Mutating a minibinder against an archaeal DUF192 protein

The target was a DUF192 domain-containing protein from Archaea, possibly just one domain of it. The binder had 73 residues, with three helices and a long loop after the first.

Target sequence: MIQNKTKNKILTDESKLLSNPWEQSKGLMFSKKKGDYGLIFDFGKERQVSLHMFFVFYSIDVLFLDSNKKVVDMKQGFKPFTTYTAKKRVKYVLELPNKVISLTNTSLGDLISIK

Starting binder: NSEEEEEEIAEALEKGAYRMFEVEDGNLIEGVEREKRFFERLAEENAGNPRRQRIFRSAAERLEKALERLRAQ

In silico complex, binder last:
């Protein structure tokens, strides 16, 4: 479960933590269930991160977290065949279903809980 | 990589659900070049499986097209 503690909202009920390069490369073999499914990328330390959507055929929302799990950058409606470079160095990237950020009123500075 | 892991990657590519991240230095072009070489290697290693080889070759070709676009910016 991924929760926005600041807004007291659930971002997703189900989630998968990906903490090594191999898991991060293949983290897309999950079936979607009722209640949306989130992917959590843990890079171990704060890093400069760039993402691409060259193999993803639907839009997603993305949260970028520092080592304290505070939202330091966001990408809403991240479209297929585009790229994005995080504006801050980050330890976590959360890939969320489209529109989750707007539906939960998630904002920069919010604190995220990952269980 | 095991054959099970390579099959999982191939299935994700077919479903349009494969994701990869580029970390360190923010050099997206170099990261995509590494991904392209990764898929070229997988295609070579899967010559005995025409379906997977085709999928990995197609992934590398898609990244080459993406690189052309990125380099033109």

The site spanned the target's helical W22 and S25, strand residues such as F41, L51, H52 and E95, and loops carrying R47, F54, F55 and F57. All structures and binding changes here came from computer prediction, with nothing measured at the bench. Mutations always refer to the binder, and "the parent" is the best design up to that point.

1. F21Y/A66D. Binder F21 lay in a mostly greasy patch formed by target F41, F43, L51, V93 and E95, while A66 touched target F54. The pair was predicted to diminish binding sharply, leaving no reliable binding mode. Burying a hydroxyl or a carboxylate costs hydration, so either mutation could have been responsible.

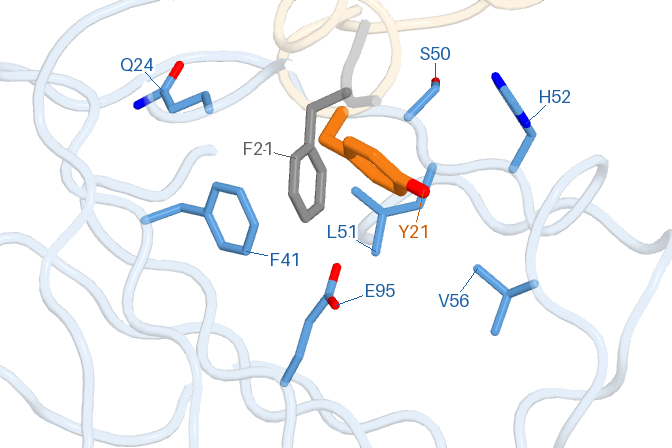
F21Y overlaid on the parent's pose near target F41, L51 and E95, with the old side chain gray, the new one orange and target residues blue. Only one of the repeated predictions is pictured each time, with dashes for its possible hydrogen bonds; a bond that most other predictions lack is treated as absent in the text.

2. A66L. On its own, this enlarged the helix 3 alanine that rested against target F54. The variant ranked lower. Leucine reached target H52 as well as F54, but binder E35 lost its hydrogen bond to H52 and binder L63 came off F54. The extra bulk probably displaced useful neighbors.

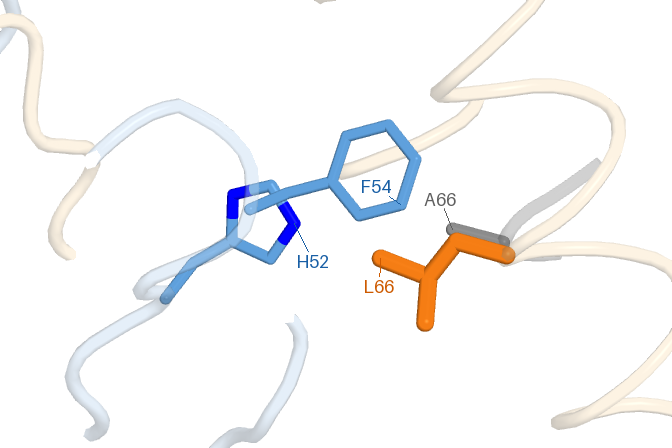
A66L beside target H52 and F54.

3. F39K/A59K. Both original residues, from helices 2 and 3, leaned on target F55. The modelled interaction got much weaker, and the binder had no dependable placement. Lysines likely made a poor surround for a phenyl ring, though their separate effects were unknown.

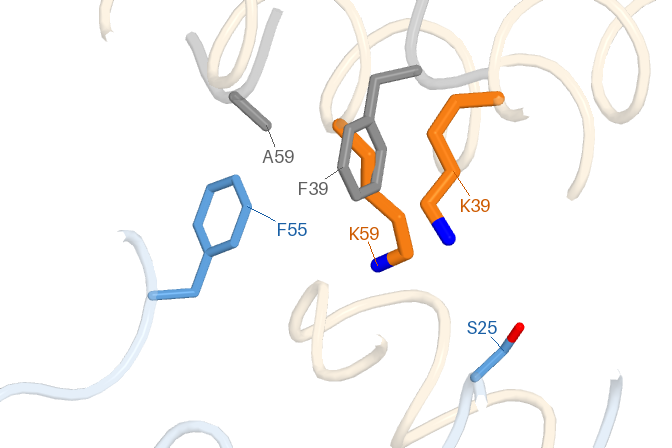
F39K and A59K with target S25 and F55.

4. L63E/R69A. In helix 3, L63 contacted target F54 and F55, and R69 hydrogen-bonded to the backbone of target F81. This was predicted to be severely damaging, with no trustworthy complex. A charge between aromatic rings was a plausible cause, but so was removing the arginine's hydrogen bond.

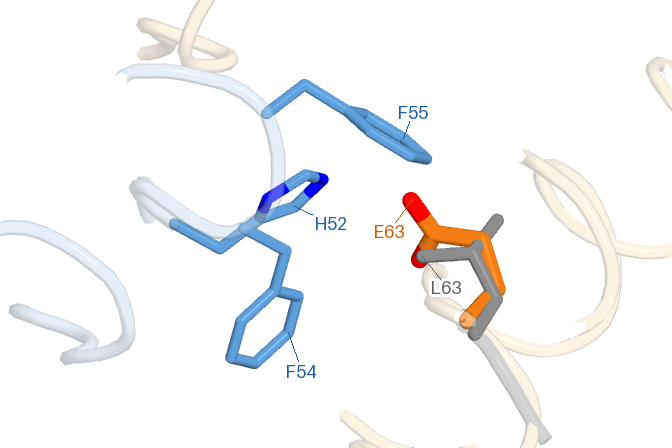
L63E overlaid on the parent's pose near target H52, F54 and F55.

5. F21Y/L63D. These replaced the loop phenylalanine in the target's F41/L51 patch and the leucine against its F54 and F55. The variant ranked far lower and could not be placed with confidence. Aspartate is short, charged and poor in helices, which may have sufficed. As in variant 1, the tyrosine's share could not be separated.

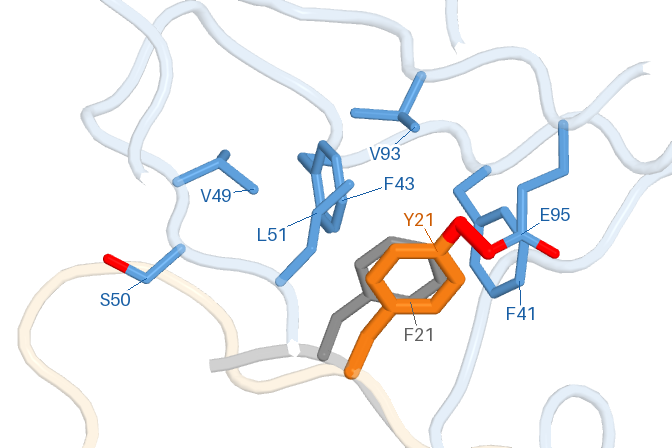
F21Y among target F41, F43, L51, V93 and E95.

6. L13V/V32I. L13 in helix 1 touched target F55, and V32 in helix 2 touched target F54. The swaps were predicted to be tolerated, with essentially no change. Each new residue kept its partner, although binder E24 stopped packing against target R47. These positions seemed to accept small size changes that preserved their nonpolar character.

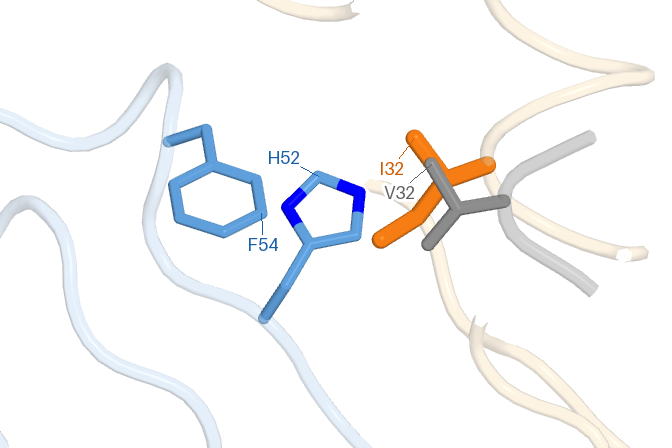
V32I next to target H52 and F54.

7. F21W/E35A. F21 occupied the target's F41/L51 patch, and E35 in helix 2 hydrogen-bonded to target H52. Together the mutations were expected to hurt badly, and no convincing pose emerged. Tryptophan may have been too large, and alanine could not make the hydrogen bond.

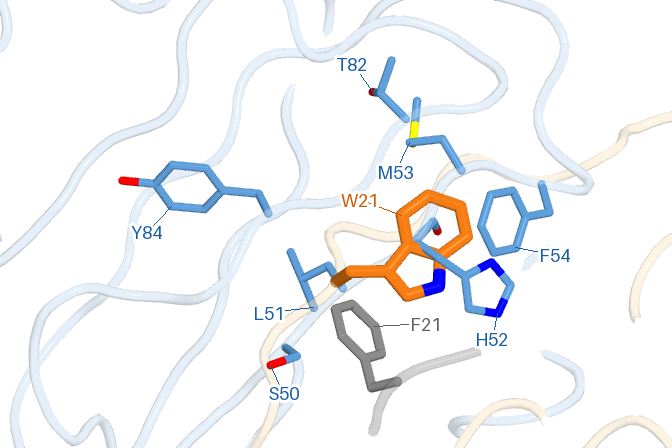
F21W overlaid on the parent's pose near target L51, H52 and F54.

8. E24Y. This loop glutamate lay against target R47, formed a salt bridge with it and made a backbone hydrogen bond to target Q48. The variant ranked about level with the parent, which was kept. Tyrosine packed against target F43 and R47, while binder F21 left target F41 and F43, and binder A17 lost its backbone bond to F55. The new ring packing perhaps just offset the losses.

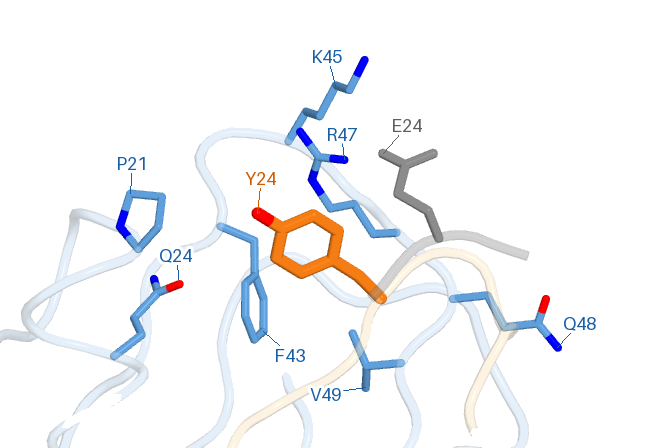
E24Y with target F43, R47 and Q48.

9. G16V/E35T. G16, early in the loop, made a backbone hydrogen bond with target F57, and E35 bonded to target H52. Predicted binding fell steeply, with no credible arrangement of the chains. Valine cannot adopt many of glycine's backbone angles, and threonine was probably too short to reach the histidine. Either could explain it.

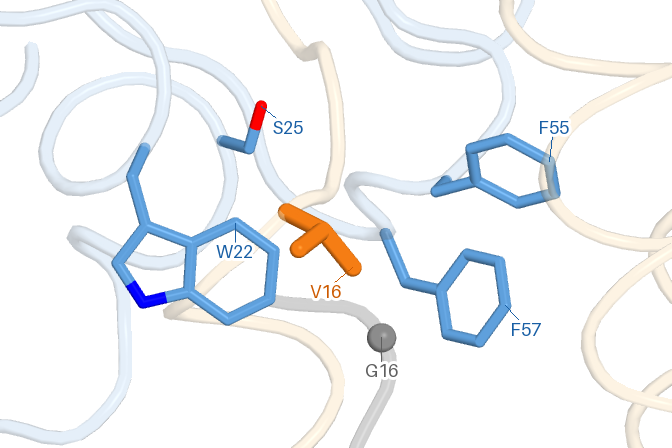
G16V overlaid on the parent's pose near target F55 and F57.

10. L28N. The binder's L28, in helix 2, rested on target T83. This single mutation was predicted to be very damaging and left the pose uncertain. That small contact hardly explained so large an effect, so the leucine may also have supported the binder's own fold.

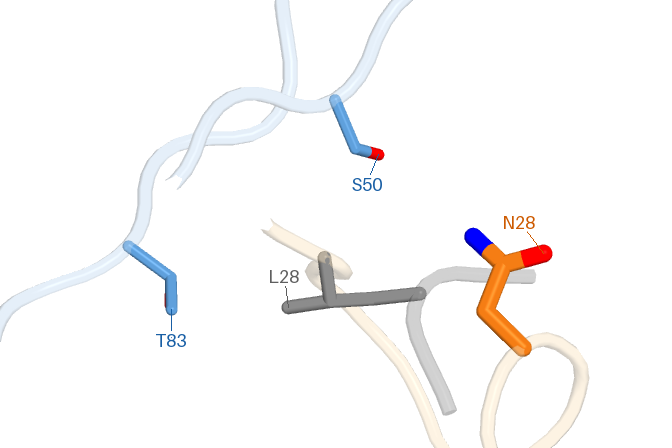
L28N overlaid on the parent's pose by target S50 and T83.

11. E35L. Here the glutamate bonded to target H52 was changed alone. The variant ranked far below the parent, without a reliable docking. Leucine's side chain cannot hydrogen-bond, suggesting that a polar partner for H52 mattered. Losing E35 might therefore also have accounted for variants 7 and 9.

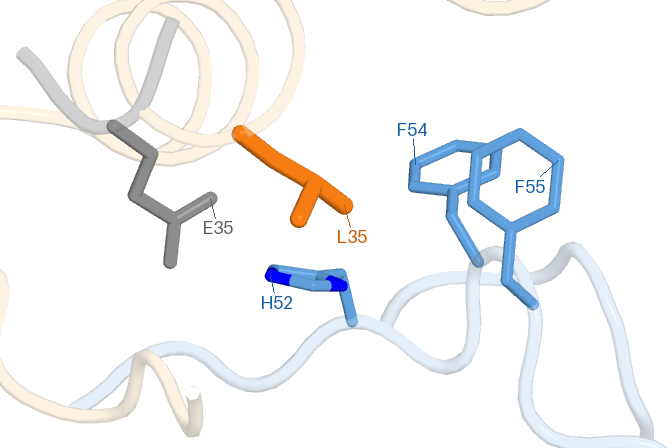
E35L near target H52, F54 and F55.

12. E22P/R62I. Loop residue E22 made a backbone hydrogen bond with target S50, and R62 in helix 3 lay against target F55. The pair was predicted to boost binding and became the parent. P22 gave up that bond and touched target H52, I62 stayed on F55, and binder Y18 gained a backbone bond to F55. Proline may have stiffened the loop, or isoleucine may have suited the ring better; neither was tested alone.

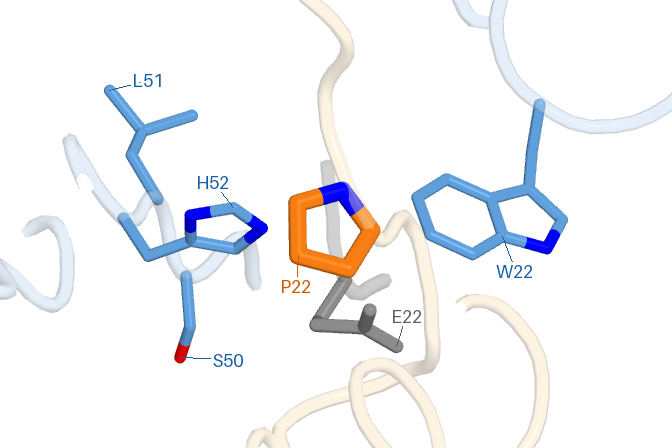
E22P beside target S50, L51 and H52.

13. E8F/A12V. In the new parent's helix 1, E8 contacted the target's L28, while A12 only grazed that residue and target M29. The modelled interaction became far weaker, with no well-defined complex. Added bulk or reduced helix stability might have been to blame, but such light contacts offered little explanation.

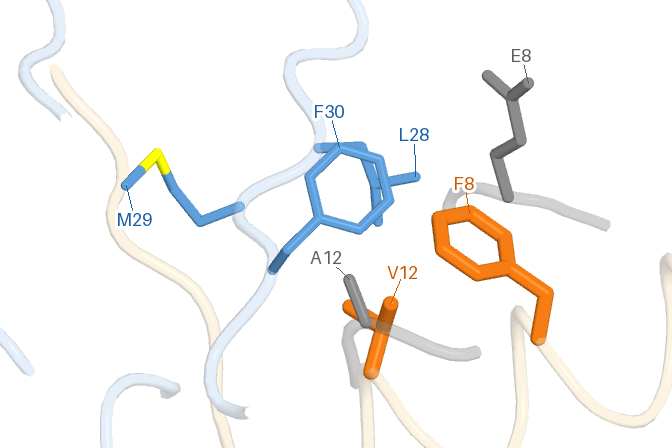
E8F and A12V overlaid on the parent's pose near target L28, M29 and F30.

14. F21V. In this parent, F21 contacted target F41, L51, V93 and E95. Shrinking it was predicted to make little difference, and the mutation was not kept. Valine sat against target Q24, S25 and F41 instead, and binder M20 picked up target H52. Apparently the loop could rearrange and manage without a ring here.

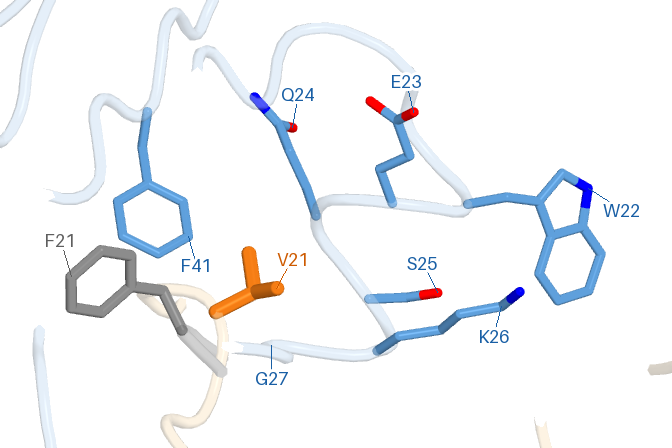
V21, from F21V, with target Q24, S25 and F41.

15. F21P. The same phenylalanine, against target F41, L51, V93 and E95, became a proline directly before P22. This was predicted to be advantageous and was carried forward. Like valine, the proline touched target Q24, S25 and F41, and binder M20 now reached both H52 and F55. Given the similar contacts, proline's edge probably came from restraining the backbone.

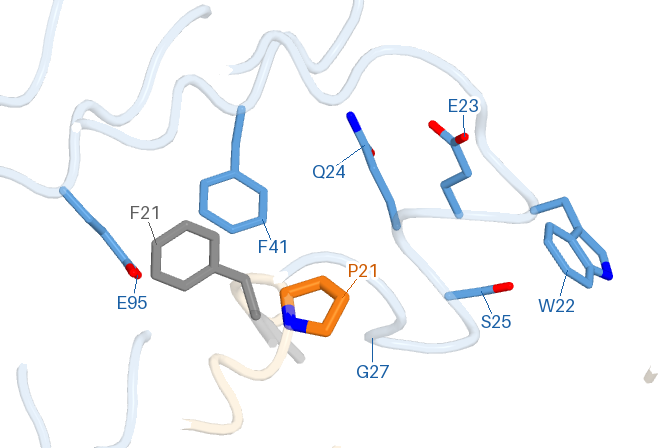
F21P near target Q24, S25 and F41.

16. Y18F/E24Y. Y18 hydrogen-bonded to the backbone of target K26 and held F55 through packing and a backbone bond. E24 lay on target F43 and R47, salt-bridging the latter. The variant ranked higher and became the parent. F18 kept both links to F55 and added target F30, while Y24 covered target F43, R47 and V49. Broader nonpolar contact seemingly outweighed the lost polar bonds, including those from binder D25 to R47 and Q48. E24Y had been neutral on an earlier parent, so credit could belong to Y18F, the reshaped loop or the combination.

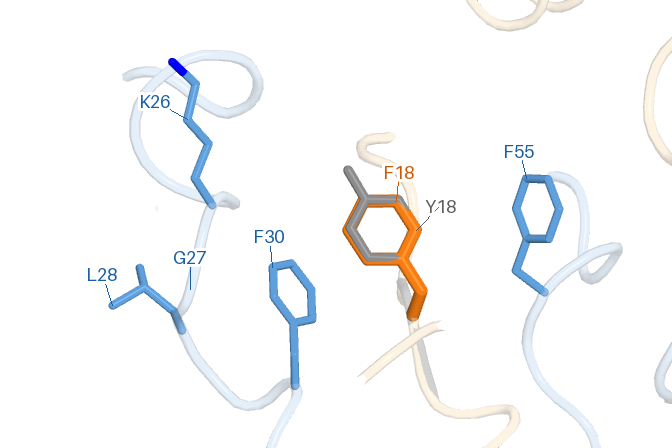
Y18F with target K26, F30 and F55.

17. P22M/A59I. By now binder P22 sat among target F41, F43, L51 and V93, where F21 had started, and A59 touched target F55. The pair was predicted to diminish binding greatly. The binder shifted, with M22 on target H52 instead, and although I59 still touched F55, binder G16 and A17 lost their backbone bonds to F57 and F55. A looser loop or crowding at position 59 could each have caused this.

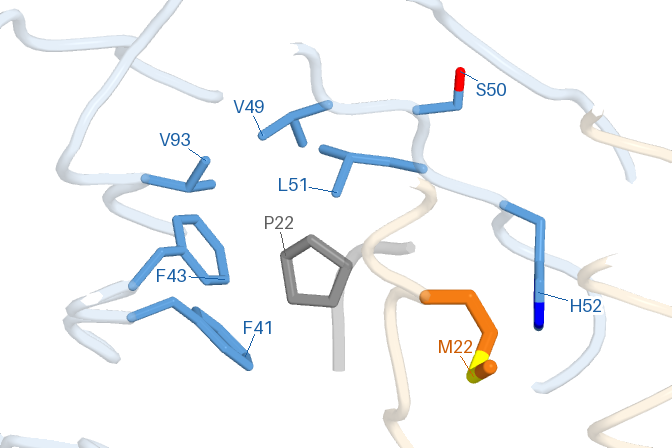
P22M with target F41, F43, L51, H52 and V93.

The best design was variant 16, carrying Y18F/F21P/E22P/E24Y/R62I. It ranked far higher than the start, with a confidently predicted interface.

Final binder: NSEEEEEEIAEALEKGAFRMPPVYDGNLIEGVEREKRFFERLAEENAGNPRRQRIFRSAAEILEKALERLRAQ

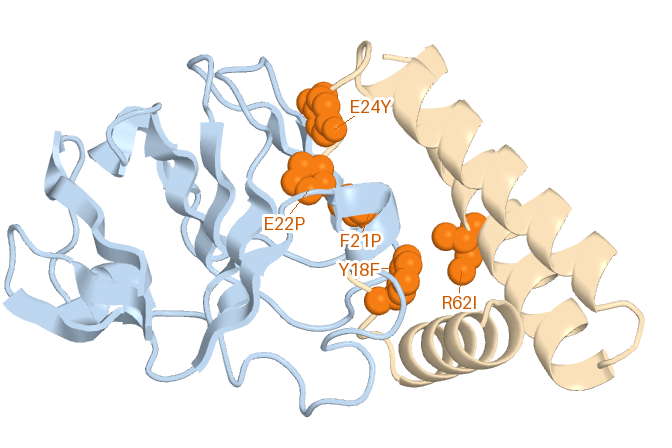
The final complex, with the target pale blue, the binder pale orange and side chains that differ from the start as orange spheres.

For this target, the predictions favored a nonpolar collar around its F54 and F55, supplied by binder L13, F18, F39, I62 and L63, with small alanines at 59 and 66. They also favored a proline-restrained loop, with binder P21 against target W22 and S25, P22 in the F41/F43/L51/V93 patch and Y24 over R47. Binder residues 16 to 18 paired with the target's backbone, and R19, never mutated, salt-bridged target E95.

The clearest single-residue preferences were to keep binder E35 as the polar partner of target H52, keep leucine at binder position 28, and avoid bulk at 66. On the weaker evidence of paired mutations, the predictions also argued against putting new charges beside target F54 and F55, replacing binder G16 or P22, or enlarging binder residues 8, 12, 21 and 59.